# A nanobody against a DUF7674 domain

The site on this DUF7674 domain-containing protein from Sphingobacteriaceae mixes two kinds of chemistry. Its helices display glutamates beside leucines and an isoleucine, with the N-terminal loop nearby, so a binder has to cover greasy surface without leaving carboxylates buried and unpaired. All structures and outcomes here are computed predictions, untested by experiment.

Target: MIYDEQICELLKIEVPEIKNDGYSLNSTDCISGIKLLTMYTAKLIEKGSVEGVQKCFLLAEQFMVNGSRLVKSVLTAQFLIRIYPMLKPEKVQNYPFQTLLTGHLLSQYRYSINMDKW

Starting nanobody: EVQLVESGGGLVQAGGSLRLSCAASGFTSRFTARYWYRQAPGKEREWVAAITLFGFTNYADSVKGRFTISRDNSKNTVYLQMNSLKPEDTAVYYCNVKELRRGRGSLNYWGQGTQVTVSS

The two are predicted to dock like this:
């Protein structure tokens, strides 16, 4: 189980490079940590960093699978809401980042695009 | 008590290979990140390689393509495969483990080190 108070320290361990892009992990708050992950992932998509986006998607998947109820709720409300619109095929991008989704994130993405077909 | 035991160091000719091991015990959490550091005489300890809690690997530029970190969770052991060794790789190699624990922190554990000597 990944607890809400562990999110920021876990990000420091898993994504040490996030600090090099001007972001700071000074909070122990899970909302702030997931917001930072969300904004960093969005930046990597805009830059076209395939390896970076893949890492962030795999990390978000771990939070969705192993996270506390609060971690999962914040991830859904911030990460998925912000990132999924950027993955639509009609957006101007050089790489189909939706192909990097796996597991729960992929299932939720597929659900979201099926609801939009109505 | 957490214990880290490095092994596999020794003397090797330039261009040769060594495989370092670090066996770990006594952890209370399954969430551990594993690191190799090295310290050459007269120099500060430097980071060499990492395998993170979720298995992402990263390497110092000086060793990329030559060194490979891996882990065997069934044996609680992390390895450093060192290929194409150079005299500048000569150092004491240290195993470092970060254990993520409840209470918003991590604990660091260090091994005693194992000597690697690469002769020209």
């Amino acid at each position: 189980m990944i607890y809400d108070e562990q999110i920021c320290e876990l990000l420091k361990i898993e994504v040490p490079e996030i600090k090099n892009d001007g972001y700071s992990l000074n909070s122990t708050d899970c909302i702030s940590g997931i917001k930072l992950l969300t904004m960093y992932t969005a930046k990597l998509i805009e830059k076209g960093s395939v390896e970076g986006v893949q890492k962030c998607f795999l990390l978000a998947e771990q939070f969705m699978v192993n996270g506390s109820r609060l971690v999962k709720s914040v991830l859904t409300a911030q990460f998925l809401i912000r990132i999924y619109p950027m993955l639509k095929p009609e957006k101007v991008q050089n790489y189909p980042f939706q192909t990097l989704l796996t597991g729960h994130l992929l299932s939720q993405y597929r659900y979201s695009i099926n609801m939009d077909k109505w | 008590e957490v214990q880290l035991v490095e092994s596999g160091g020794g003397l090797v000719q330039a261009g040769g290979s060594l495989r370092l091991s670090c066996a770990a015990s006594g952890f209370t959490s399954r969430f551990t990140a594993r690191y190799w550091y090295r310290q050459a005489p007269g120099k500060e300890r430097e980071w060499v390689a990492a395998i993170t809690l979720f298995g992402f690997t990263n390497y110092a530029d000086s060793v990329k393509g030559r060194f490979t970190i891996s882990r065997d969770n069934s044996k609680n052991t992390v390895y450093l495969q060192m290929n194409s060794l150079k005299p500048e790789d000569t150092a004491v190699y240290y195993c470092n483990v970060k254990e993520l624990r409840r209470g918003r922190g991590s604990l660091n554990y260090w091994g005693q080190g194992t000597q690697v000597t690469v002769s020209s």

Numbering is sequential along each chain and follows no antibody scheme. Initially, the binder's CDR2 lies against target Leu10, Ile13, Glu14 and the stretch from Lys55 to Gln62, while CDR3 mainly meets Tyr3 to Leu10. Each round mutates the incumbent, the best design so far, and is judged against it.

## Round 1: Y35I and R102G

Applied to the incumbent, Y35I with R102G is predicted to disfavor binding strongly. Binder Tyr35 in CDR1 only grazes target Ile13, while Arg102 in CDR3 rests on Tyr3 and forms a salt bridge with Glu5. Glycine can do neither, but the variant has no reliable pose, and either mutation could be responsible.

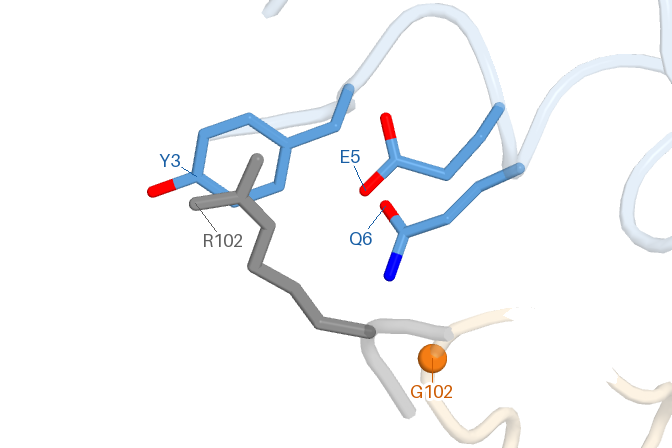
R102G near target Tyr3, Glu5 and Gln6, with the variant laid onto the earlier pose (old side chain gray, new orange, target residues blue). Here and below, any dashes link polar atoms that lie close in one sampled model; a bond that most other predictions lack is treated as absent in the text.

## Round 2: R102L and R104K

Introduced together in CDR3, R102L and R104K are a predicted setback. Leu102 touches target Tyr3 and Glu5 but cannot form the salt bridge. Lys104 keeps its positive charge yet loses arginine's contacts with Glu5 and Thr28. Binder Phe31 gains contact with target Met1, apparently too little to compensate.

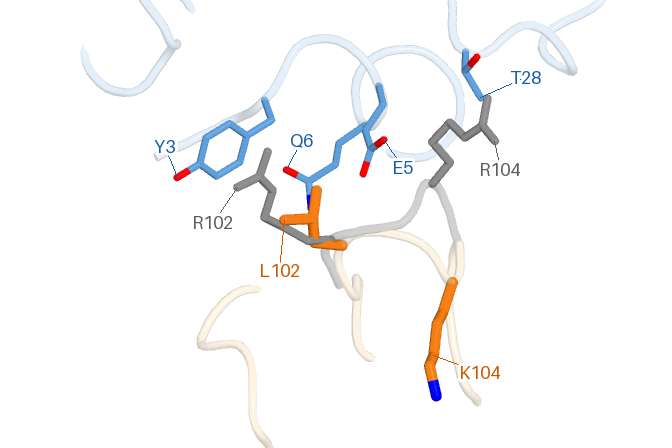
R102L and R104K with target Tyr3, Glu5, Gln6 and Thr28.

## Round 3: A33G

The A33G variant is predicted to be a severely impaired binder. Ala33 in CDR1 only brushes target Ile13, and glycine loses that touch. Binder Leu53 also leaves Ile13, and Phe54 leaves target Leu10. The methyl group may therefore support CDR2 packing, or glycine may make the backbone too flexible.

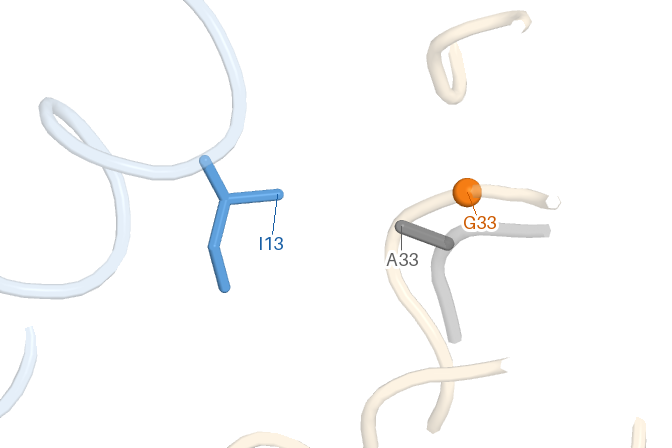
A33G beside target Ile13.

## Round 4: A33Y and L53H

Combining A33Y with L53H is predicted to work heavily against binding. Binder Ala33 sits at the edge of target Ile13, and Leu53 in CDR2 covers Leu10, Ile13 and Glu14. Tyrosine may crowd the interface, or histidine may be too polar for it. With no dependable pose, both remain guesses.

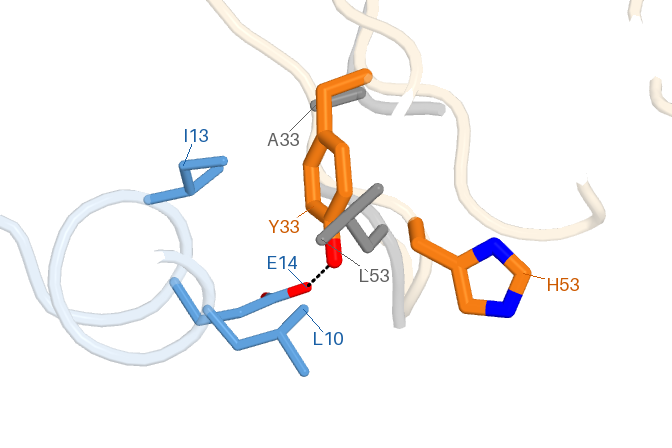
A33Y and L53H with target Leu10, Ile13 and Glu14.

## Round 5: L53F and G105Y

L53F with G105Y is a neutral change for predicted binding, and the incumbent stays. Binder Phe53 reproduces leucine's contacts with target Leu10, Ile13 and Glu14, including the backbone hydrogen bond to Glu14. Tyr105 in CDR3 skims Glu9, as glycine does. The extra aromatic bulk fits but finds no new partner.

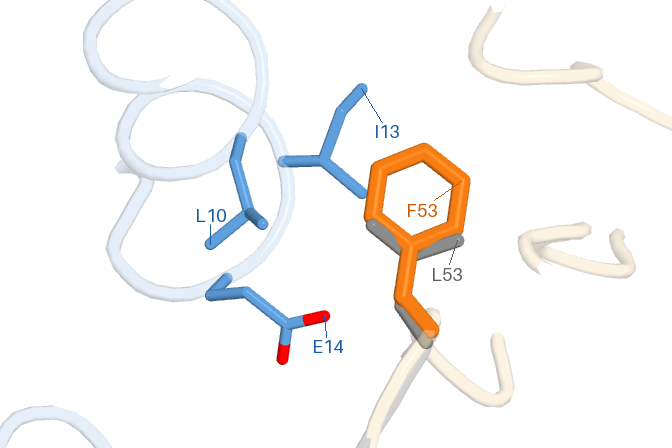
L53F against target Leu10, Ile13 and Glu14.

## Round 6: T52N and S106N

The variant carrying T52N and S106N is predicted to be a far poorer binder. In the incumbent, Thr52 in CDR2 hydrogen-bonds to target Glu14, and Ser106 in CDR3 to Glu9. Asparagine can also donate hydrogen bonds, but its longer reach may misplace the donor. No trustworthy pose emerges to show which site suffers.

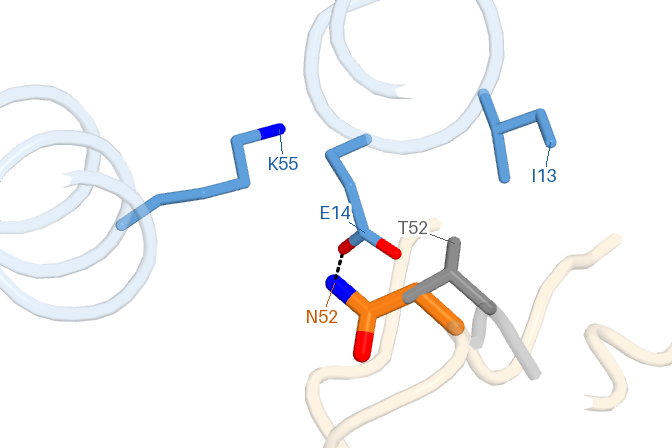
T52N near target Ile13, Glu14 and Lys55.

## Round 7: F31Y

Applied to the incumbent, F31Y is predicted to favor binding and is carried forward. Phe31 in CDR1 makes only glancing contact with target Met1 and Ile2, whereas tyrosine settles against both. Its hydroxyl may suit a partly exposed edge, although no hydrogen bond is evident. Binder Arg104 gives up target Thr28.

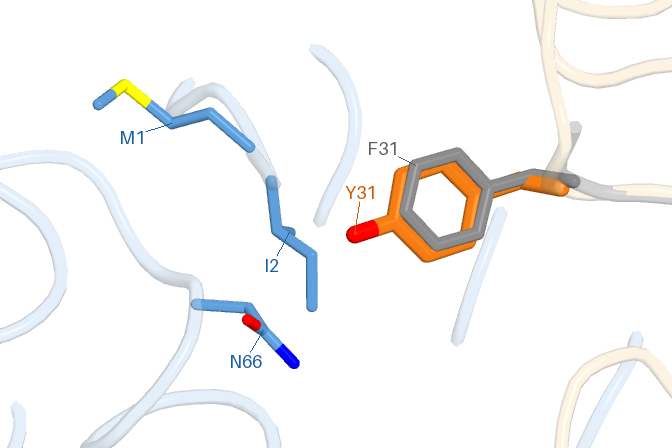
F31Y with target Met1, Ile2 and Asn66.

## Round 8: R102E

Introduced into the new incumbent, R102E is a setback for predicted binding. Binder Arg102's contact with target Tyr3 and salt bridge to Glu5 give way to faint touches on Tyr3, Glu5 and Gln6, plausibly because like charges repel. Binder Tyr31 also loses Met1 and Ile2. Binder Arg101 gains a backbone hydrogen bond to Gln6 and Arg104 regains Thr28, without offsetting the losses.

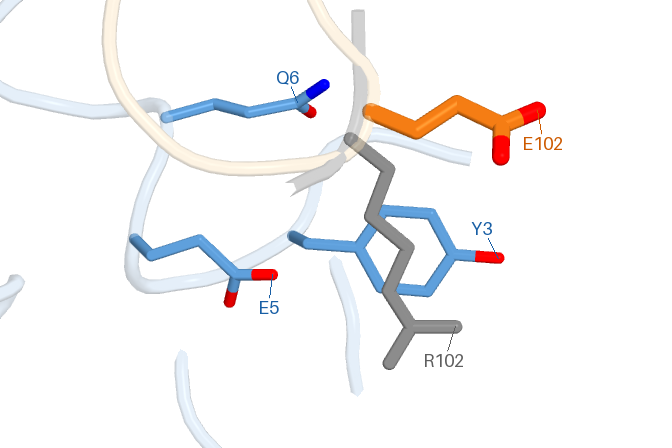
R102E near target Tyr3, Glu5 and Gln6.

## Round 9: L53Y and F54L

The L53Y and F54L variant is predicted to be an impaired binder. Tyr53 trades side-chain contact with target Ile13 and Glu14 for Leu10. Leu54 retains Glu14, Leu59 and Gln62 but misses Leu10, which phenylalanine reaches, and binder Phe56 loses Leu59. Both backbone hydrogen bonds to Glu14 survive, suggesting that the cost lies in packing.

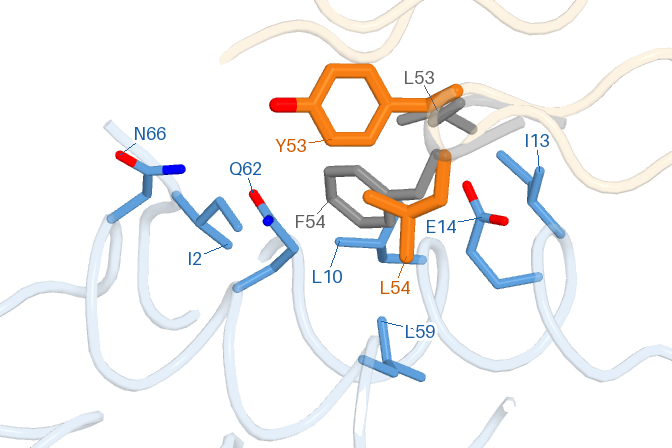
L53Y and F54L with target Ile2, Leu10, Ile13, Glu14, Leu59, Gln62 and Asn66.

## Round 10: L100R

On its own, L100R is predicted to disfavor binding sharply. Leu100 in CDR3 lies across target Gln6, Glu9 and Leu10, and the arginine variant yields no reliable pose. A nearby glutamate might seem to invite a positive charge, but this position probably needs a nonpolar side chain to cover Leu10.

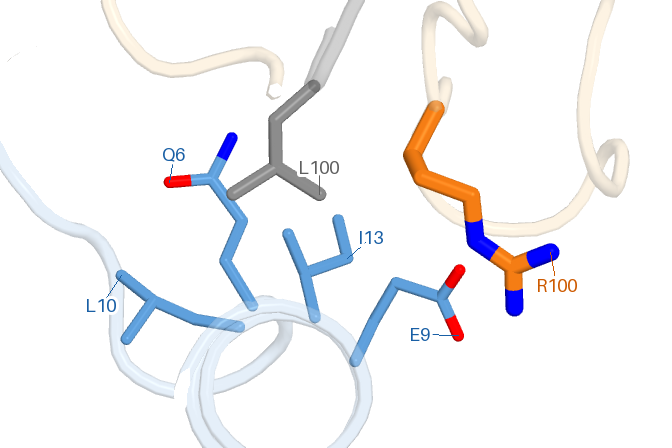
L100R near target Gln6, Glu9, Leu10 and Ile13, with the variant laid onto the earlier pose.

## Round 11: R102P and S106P

Together, R102P and S106P are a major predicted setback. The prolines still touch target Tyr3 and Glu9 respectively, but the Glu5 salt bridge and Glu9 hydrogen bond disappear, and the rings may also distort CDR3. Binder Leu100 loses Glu9 and Phe56 loses Leu59, although Arg101 gains a backbone hydrogen bond to Gln6.

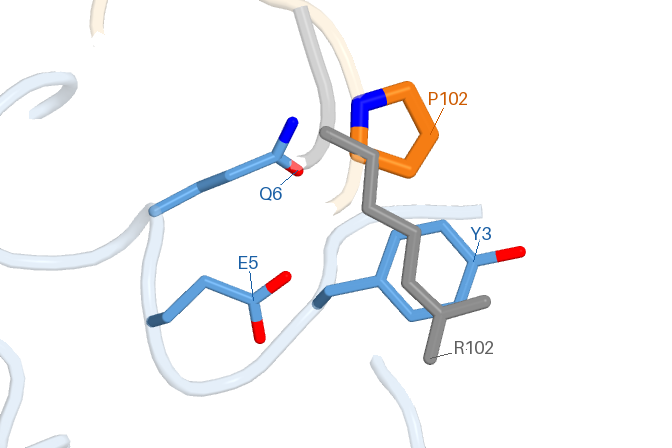
R102P near target Tyr3, Glu5 and Gln6.

## Round 12: L53V and F54L

With L53V and F54L, the binder is predicted to be weaker. Val53 touches target Leu10 and Ile13 and keeps the backbone bond to Glu14, while binder Leu100 shifts from Gln6 to Ile13. As in round 9, Leu54 misses Leu10 and Phe56 loses Leu59. That repetition casts suspicion on F54L without isolating it.

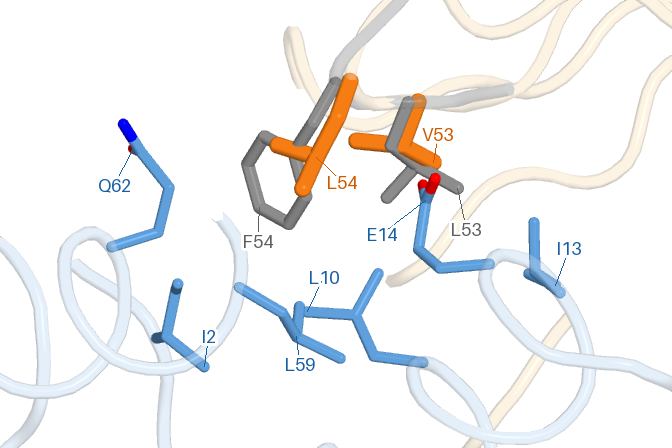
L53V and F54L with target Ile2, Leu10, Ile13, Glu14, Leu59 and Gln62.

## Round 13: L53V and T57I

Applied to the incumbent, L53V with T57I favors predicted binding, and both are carried forward. Val53 exchanges leucine's packing against target Ile13 and Glu14 for Leu10, keeping its backbone bond to Glu14. Position 57 in CDR2 has no lasting target contact before or after.

Binder Phe54 now reaches target Ile2 and Gly103 makes a backbone hydrogen bond to Glu5, while Phe56 loses Leu59 and Leu100 loses Glu9. The binder may be seating itself differently, but neither mutation can be credited alone.

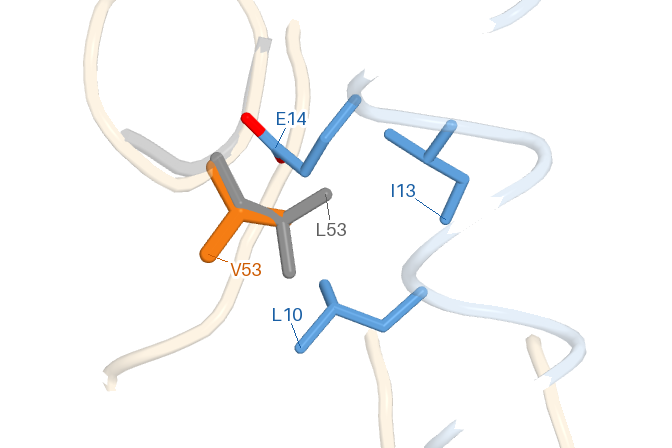
L53V with target Leu10, Ile13 and Glu14.

## Round 14: T52S

Introduced into this incumbent, T52S is predicted to be neutral and is not adopted. Binder Ser52 keeps threonine's hydrogen bond and contact with target Glu14 but no longer touches Ile13. The hydroxyl appears to matter more than the methyl group.

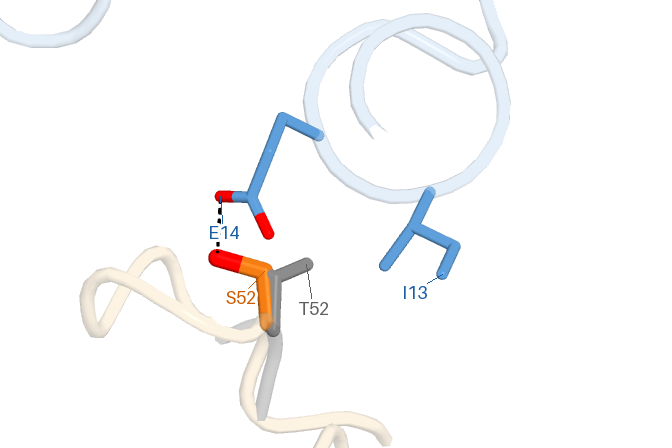
T52S beside target Ile13 and Glu14.

## Round 15: G103R and S106T

The G103R and S106T variant is predicted to be an equivalent binder, so the incumbent stands. Arg103 in CDR3 keeps glycine's backbone hydrogen bond to target Glu5 and adds no salt bridge. Thr106 only grazes Glu9, losing serine's hydrogen bond, and binder Lys98 leaves Ile13. The contacts do not explain why these losses cost so little.

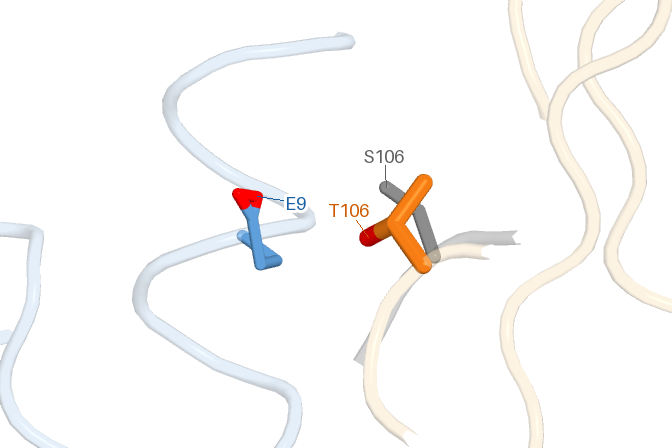
S106T beside target Glu9.

## Round 16: V53K

Applied to the incumbent, V53K is predicted to disfavor binding strongly. Lysine loses valine's contact with target Leu10 and the backbone bond to Glu14, which it now only brushes. Binder Tyr31 loses Met1, though Leu100 regains Glu9. A charged group probably fits poorly over this nonpolar patch, even beside a glutamate.

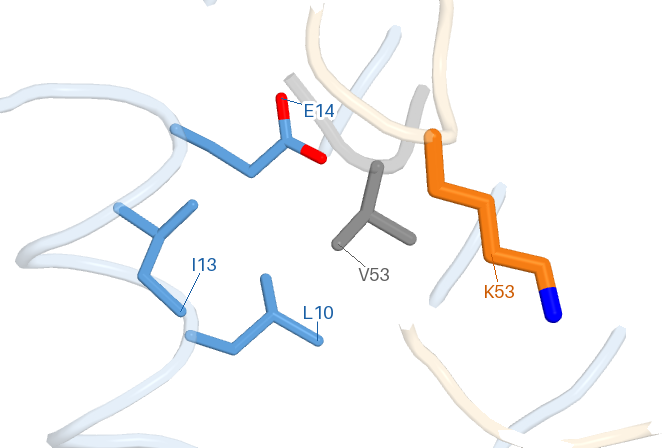
V53K with target Leu10, Ile13 and Glu14.

## The resulting design

The best design is that of round 13, carrying F31Y, L53V and T57I. It is predicted to bind better than the starting nanobody, with a confidently modelled interface.

Final nanobody: EVQLVESGGGLVQAGGSLRLSCAASGFTSRYTARYWYRQAPGKEREWVAAITVFGFINYADSVKGRFTISRDNSKNTVYLQMNSLKPEDTAVYYCNVKELRRGRGSLNYWGQGTQVTVSS

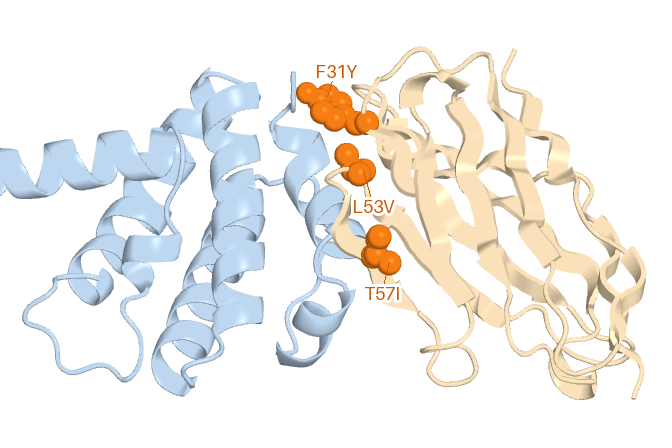
The whole final complex, with the target pale blue, the binder pale orange and side chains that differ from the start as orange spheres.

## What this target wants

The predictions favor nonpolar cover for target Leu10 and Ile13, supplied by binder positions 53, 54 and 100. Valine, leucine and phenylalanine all appear workable at 53. Phe54, which also reaches Ile2, Leu59 and Gln62, is worth keeping, as is Leu100. Binder Phe56 extends the interface to Lys55 and Leu58. In CDR1, the predictions prefer tyrosine at 31, against target Met1 and Ile2, and alanine at 33.

Target Glu14 is served by a small hydroxyl side chain at binder position 52 and the backbone of 53 and 54. Glu5 pairs with the backbone of binder 103 and Glu9 with Ser106, though that last bond may be dispensable. Arginine remains the best-supported choice at 102, even though the final model shows it against target Tyr3 without the Glu5 salt bridge.

The predictions argue against Lys53, Arg100, Glu102 and Gly33 in the binder. With less certainty, since these come only in pairs, they also discourage Leu54, asparagines at 52 and 106, and prolines at 102 and 106. Despite the site's glutamates, they favor hydrophobic packing over added positive charge at its center.